Engineer: The target is a DUF1659 domain-containing protein from Caldanaerobius.

Target sequence: MAVTFNLNGSRLTIEYDGGVDEQGRKIVLRGNYNIKASAADQDVMDAAITIANLQKYPVSQILRQNTGILTQEA

Starting nanobody, numbered sequentially: QVQLQESGGGLVQAGGSLRLSCAASGRTEGIKNMAWFRQTPGKEREFVAAILGSGDVNLYADSVKGRLTISRGNAKNTVSLQMNVLKPDDTAVYYCAAVSRRGGSLRPYWGQGTQVTVSS

Co-folded model of the target and the binder:
Amino acid sequence: MAVTFNLNGSRLTIEYDGGVDEQGRKIVLRGNYNIKASAADQDVMDAAITIANLQKYPVSQILRQNTGILTQEA
Amino acid sequence: QVQLQESGGGLVQAGGSLRLSCAASGRTEGIKNMAWFRQTPGKEREFVAAILGSGDVNLYADSVKGRLTISRGNAKNTVSLQMNVLKPDDTAVYYCAAVSRRGGSLRPYWGQGTQVTVSS
């Protein structure tokens, strides 16, 4: 019985450093974007850098999440 | 040094469609990535979609997923935004943006915007 993971979606999250609040806690700002599941990581990184250059907040982290469907063959 | 010109905005009823275009002119040699943002009064500019050069990577905000499609136009340095199943919440000024690499640094450029108004 084979199990197949069929990638069907990907998300890019850019986390920005928003400074600190009045209690000294870190403020994290996020941009979330849907991307083609087939996009190469280098292209996704280039996308994140392009978006970040259009905004003024410092980038703290760039994340990619891939989503798929598991299917079990009979 | 780079000029971006949006077109295609207007008034449309909810459920309708519009197609926005943006053309880059001037010193465009370093432009590989183009994007659309939108802004309503009193709010910060919101990312809508981006299309990236040689990889043709397309990015979309969650709020427009499945309804808006970014594509390259026939001309180099032209992008289009096909907007379907429009909702009143899509009402905004839509801005074209591009990033150019000049002298080892990335430089952002913005268009003047085109108004999209979606009536109920």

Analyst: Every structure and outcome here is a computer prediction, and none is a laboratory measurement.

Engineer: What happens with L to E at position 52 and L to V at position 59, both in the binder's CDR2?

Analyst: The mutant ranks level with the start, which stays the incumbent. Neither has a reliable pose, so there are no contacts to compare.

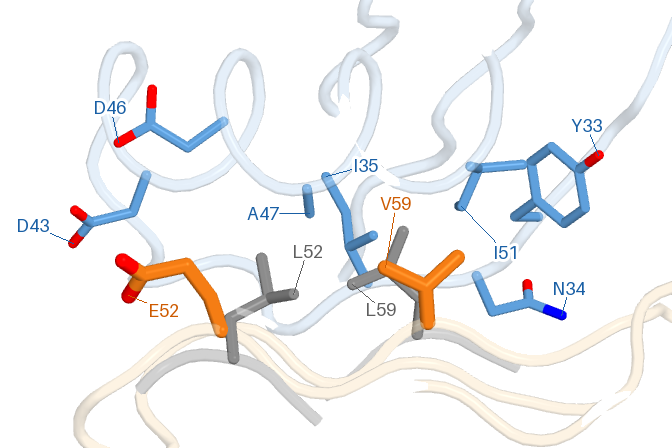
L to E at position 52 and L to V at position 59 near target Y33, I35, A47 and I51, with old side chains gray, new ones orange and target residues blue. In every panel, a dashed line is a polar contact in that particular model; only those that persist from model to model count as bonds in the text.

Engineer: And N to G at position 33, in CDR1?

Analyst: It ranks higher and becomes the incumbent. A credible pose emerges, with binder G33 grazing the target's helical T50. So light a contact explains little, but removing the side chain may make room for the helix or free the loop to bend.

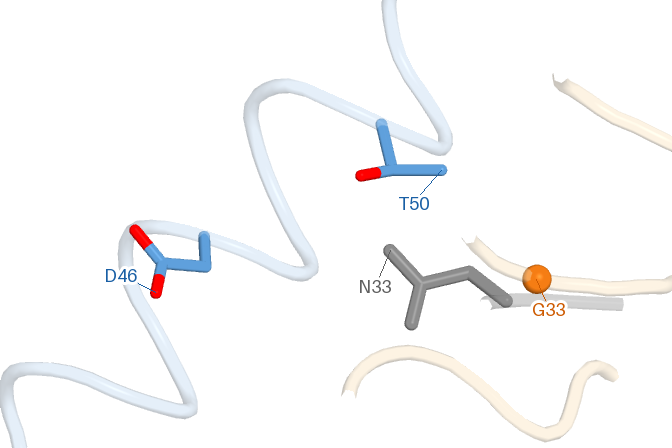
N to G at position 33, with target D46 and T50.

Engineer: Next door, what about K to I at position 32?

Analyst: The ranking holds steady, so K stays. The lysine skims target T50, and isoleucine skims D46 as well. Binder F37 gains target Q55 and binder L52 trades T50 for D43 and D46, while binder Y60 and D62 lose hydrogen bonds to target N34. Gains and losses may cancel.

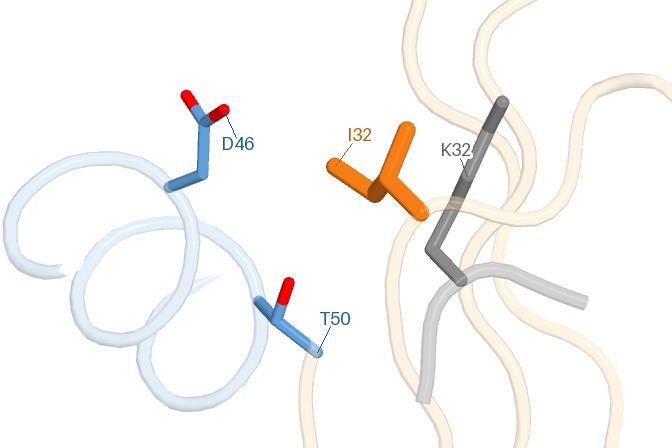
K to I at position 32, with target D46 and T50.

Engineer: In CDR3, what does L to S at position 106 do?

Analyst: It ranks about the same and is not kept. Leucine rests against target N53, which the small, polar serine only brushes. That packing appears to contribute little.

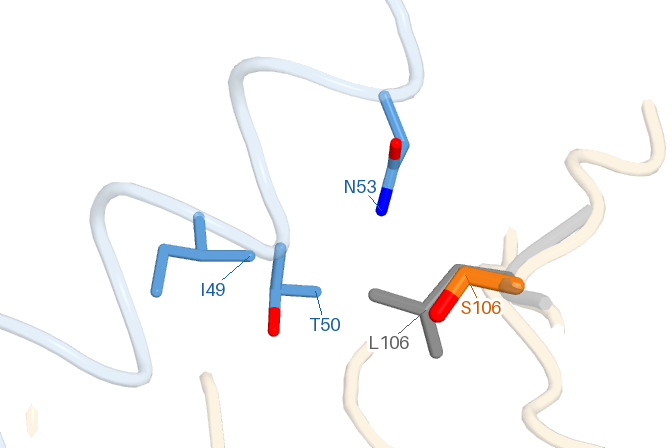
L to S at position 106, with target I49, T50 and N53.

Engineer: Suppose we take L to I at position 59.

Analyst: That ranks lower. Leucine nestles against Y33 and I35 on a target strand, whereas isoleucine leaves the pose uncertain. The two are equally large and similarly hydrophobic, so branching next to the backbone may be what suits this spot poorly.

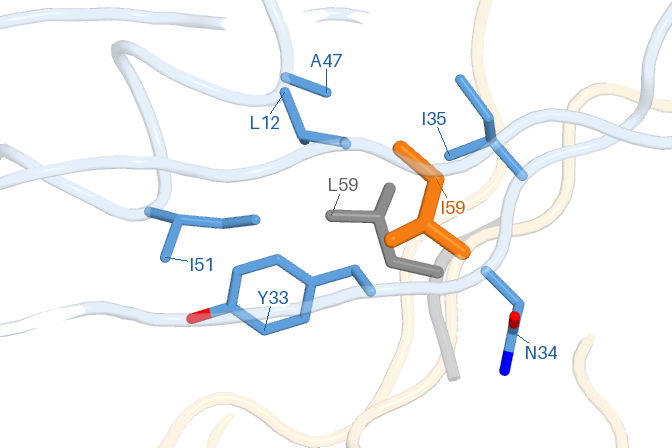
L to I at position 59, with target L12, Y33, I35 and I51.

Engineer: How about L to Y at position 59 with P to K at position 108, in CDR3?

Analyst: The pair ranks lower. The incumbent's L59 lies against target Y33 and I35 and its P108 grazes N53 and L54, but the mutant has no dependable pose. Either the bulky ring or the new charge could be responsible.

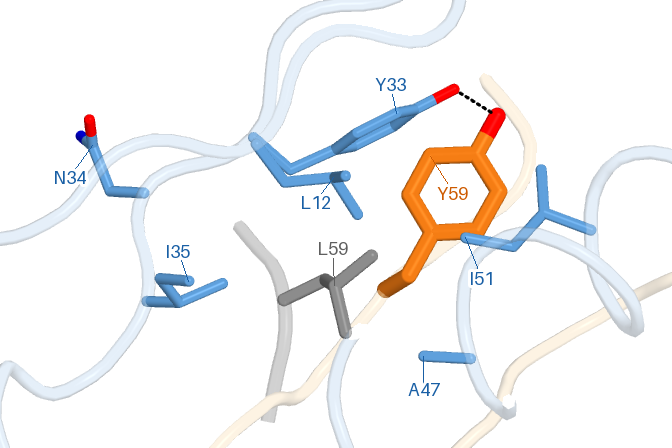
L to Y at position 59, with target L12, Y33, I35 and I51.

Engineer: What of K to T at position 32?

Analyst: Threonine ranks lower. The placement on the target becomes unreliable, which the lysine's faint contact with target T50 does not explain.

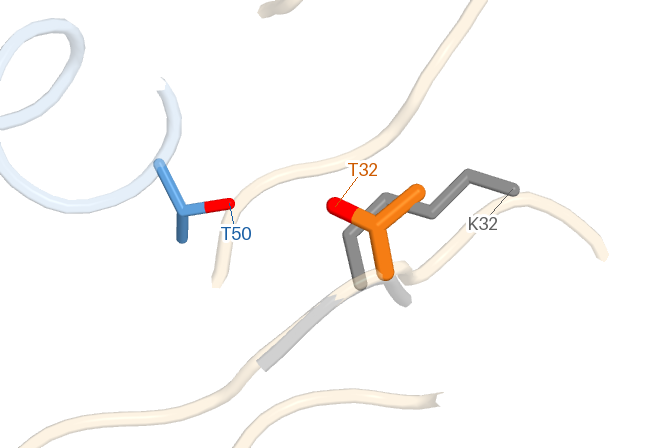
K to T at position 32, with target T50.

Engineer: And L to V at position 52?

Analyst: This mutant ranks far higher and takes over as the incumbent. Valine meets the same helix residues as leucine, target A47, T50 and I51, while binder F47 loses target I51 and binder A97 loses L54. The contacts alone don't account for the gain, though a shorter hydrophobic side chain may seat more comfortably against the helix.

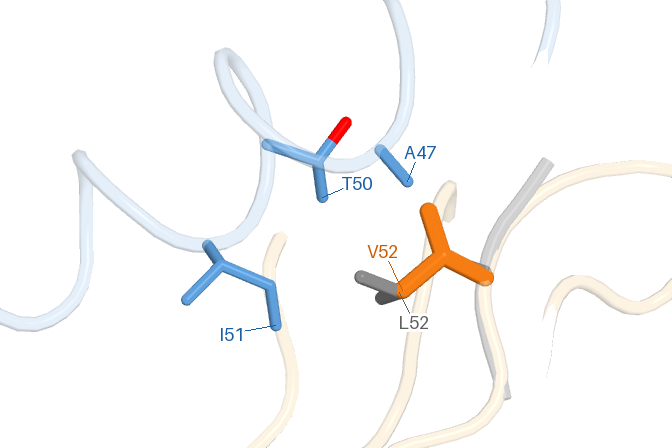
L to V at position 52, with target A47, T50 and I51.

Engineer: From there, what about V to I at position 52 plus L to F at position 59?

Analyst: Together they rank far lower. V52 sits on the target helix and L59 on the strand, and with both enlarged no convincing pose remains. Crowding is plausible, but this mutant cannot separate the changes.

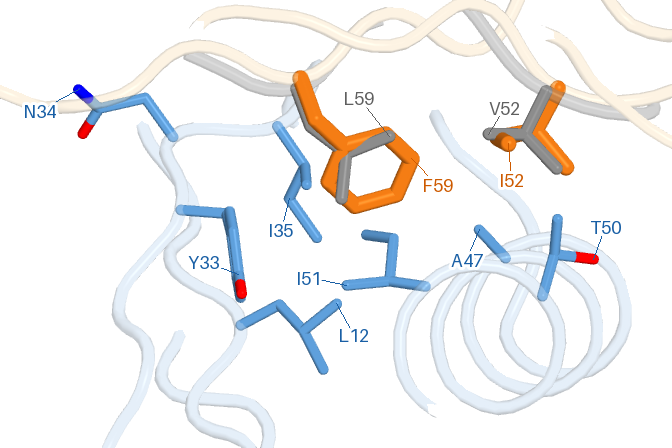
V to I at position 52 and L to F at position 59, with target Y33, I35, A47, T50 and I51.

Engineer: How does K to N at position 32 fare?

Analyst: It ranks lower. Asparagine turns a glancing contact with target T50 into a hydrogen bond. Binder A97 also reaches target L54, and binder L106 gains I49 and a backbone hydrogen bond to N53. These additions leave the drop unexplained, and show that more contacts need not improve a design.

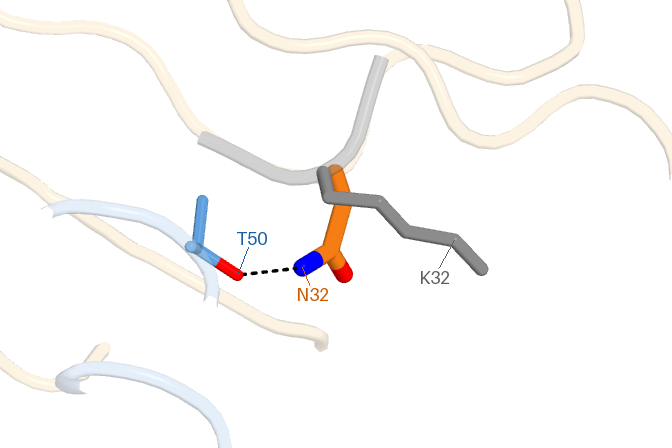
K to N at position 32, with target T50.

Engineer: Take L to F at position 59 with P to G at position 108.

Analyst: The result ranks far lower. Phenylalanine keeps target Y33 and reaches L12, A47 and I51, but gives up I35, and binder Y60 loses a hydrogen bond to target N34. The backbone of G108 bonds to target N53, and binder E44 forms a salt bridge with target K56. The ring may disturb the strand contact, or glycine may loosen CDR3.

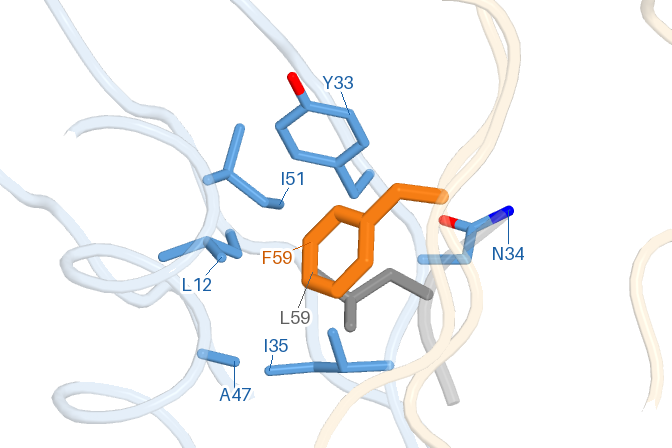
L to F at position 59, with target L12, Y33, N34, I35, A47 and I51.

Engineer: What about V to N at position 99, in CDR3?

Analyst: Asparagine ranks far lower. Valine covers target T50 and L54, whereas the amide stays on T50, hydrogen bonds to its backbone and to N53, and abandons L54. Binder V52 slips off T50 and I51 toward D46, and Y60 loses its backbone pairing with target N34. Polar bonds seem a poor substitute for hydrophobic cover here.

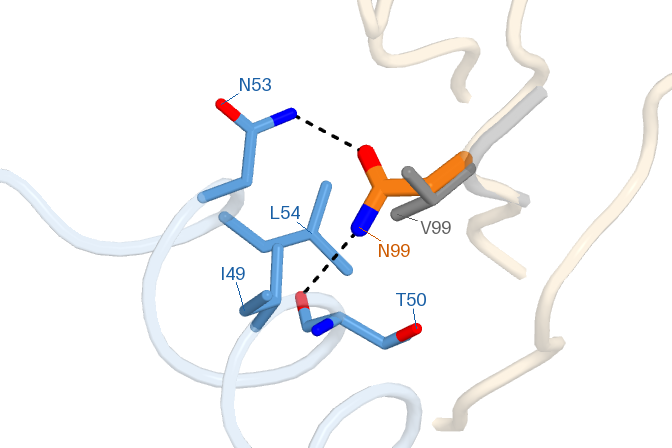
V to N at position 99, with the old binder laid onto the new pose beside target I49, T50, N53 and L54.

Engineer: And A to I at position 50, in CDR2?

Analyst: That change ranks far lower. Alanine only just reaches target I51, while isoleucine presses against A47, T50 and I51, and the binder shifts. Its V52 loses T50 and I51 and meets D43, and its V57 loses A47. The larger side chain seems to take over the patch that V52 occupies.

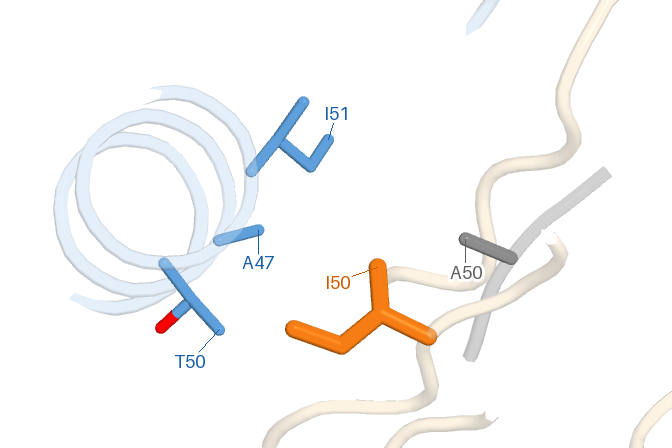
A to I at position 50, with target A47, T50 and I51.

Engineer: What does V to I at position 52 do alone?

Analyst: It ranks lower, though by less than when paired with F59. Isoleucine keeps target A47 and T50 but loses I51, which binder F47 picks up. Even one extra carbon appears to spoil the fit.

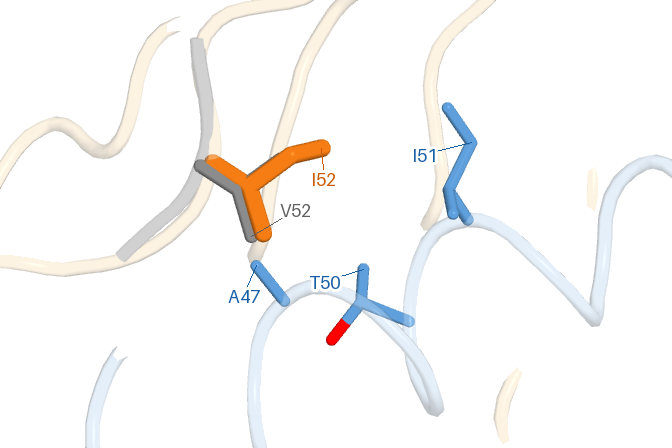
V to I at position 52, with target A47, T50 and I51.

Engineer: How about L to M at position 106 and P to A at position 108?

Analyst: They rank on a par with the incumbent, which stays. Methionine leans on target N53 as leucine does, and alanine grazes N53 and L54 like proline. This stretch of CDR3 seems tolerant of mild changes.

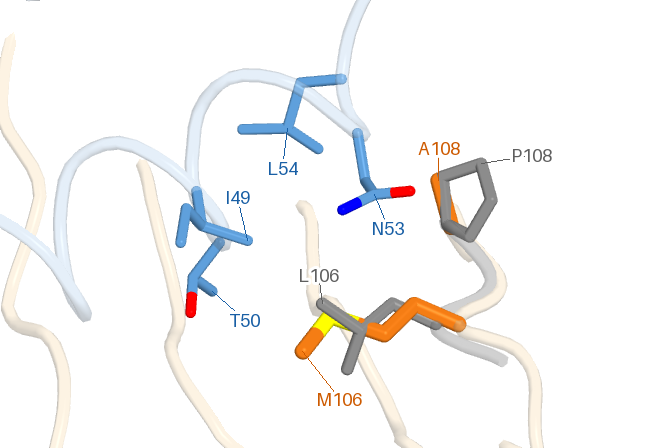
L to M at position 106 and P to A at position 108, with target I49, T50, N53 and L54.

Engineer: In CDR2, what about D to R at position 56 with N to L at position 58?

Analyst: The pair ranks higher, and both changes enter the incumbent. Aspartate has no lasting target contact, whereas arginine lies along target D43 and forms a salt bridge with it. Leucine, like asparagine, only skirts target N34, I35 and K36. Charge complementarity is a plausible reason, but neither change is tested alone.

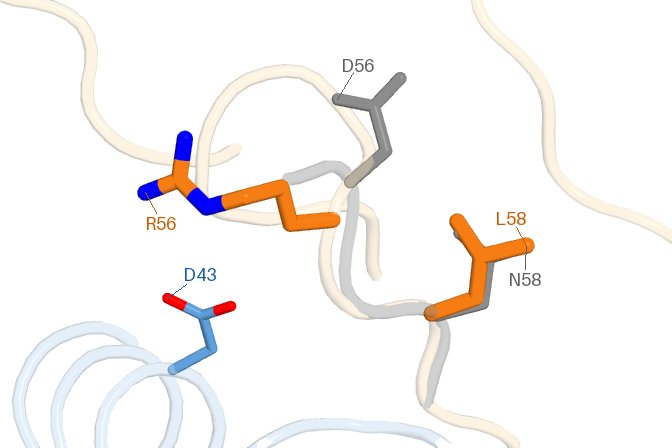
D to R at position 56 and N to L at position 58, with target D43.

Engineer: And V to W at position 52?

Analyst: Tryptophan ranks far lower. It keeps target A47 and T50 but loses I51. Binder R56 no longer lies along target D43, V57 moves from A47 to V44, and Y60 loses a hydrogen bond to N34. The backbone of binder G55 gains one to target K36, but the large ring probably pushes CDR2 out of place.

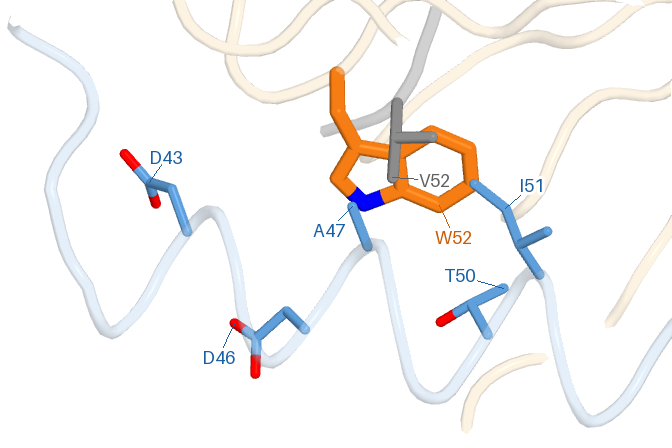
V to W at position 52, with target D43, D46, A47, T50 and I51.

Engineer: What happens with M to Y at position 34, in CDR1?

Analyst: The ranking is essentially unchanged, so M stays. Neither side chain engages the target consistently, and firmer contact between binder A50 and target I51 brings no evident benefit.

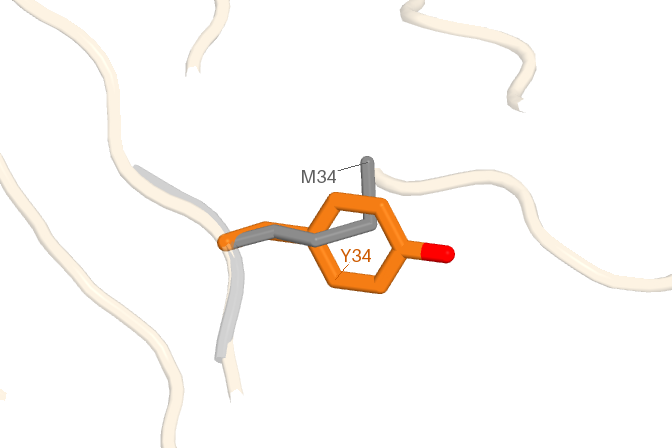
M to Y at position 34, with no target residue close enough to draw.

Engineer: Which design is best overall?

Analyst: The one carrying G33, V52, R56 and L58. It ranks far higher than the start and has a confidently predicted interface.

Final sequence: QVQLQESGGGLVQAGGSLRLSCAASGRTEGIKGMAWFRQTPGKEREFVAAIVGSGRVLLYADSVKGRLTISRGNAKNTVSLQMNVLKPDDTAVYYCAAVSRRGGSLRPYWGQGTQVTVSS

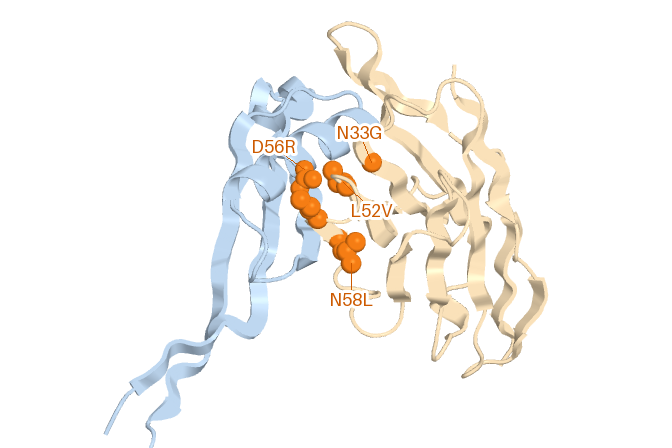
The final complex, with the target pale blue, the binder pale orange and the side chains that differ from the start as orange spheres.

Engineer: So what does this target want from a binder?

Analyst: The predictions favor compact hydrophobic side chains against its helix. Binder V52 covers target A47, T50 and I51, V57 meets D43 and A47, and V99 covers T50, N53 and L54, with framework F37 and W110 also on L54. They favor glycine at binder position 33, alanine at 50 and, in company with L58, arginine at 56 facing target D43.

Along the target's strands, they favor binder L59 against Y33 and I35, where it also reaches the helix at I51. The framework adds F47 on target Y33, backbone pairing from Y60 to N34, K65 against N34, and D62 bonding to N34 and R11.

Binder positions 34 and 106 look forgiving. The predictions disfavor side chains larger than valine at 52, isoleucine at 50 or 59, asparagine at 99, and threonine or asparagine at 32. Aromatics at 59 look unpromising too, though they appear only alongside other changes.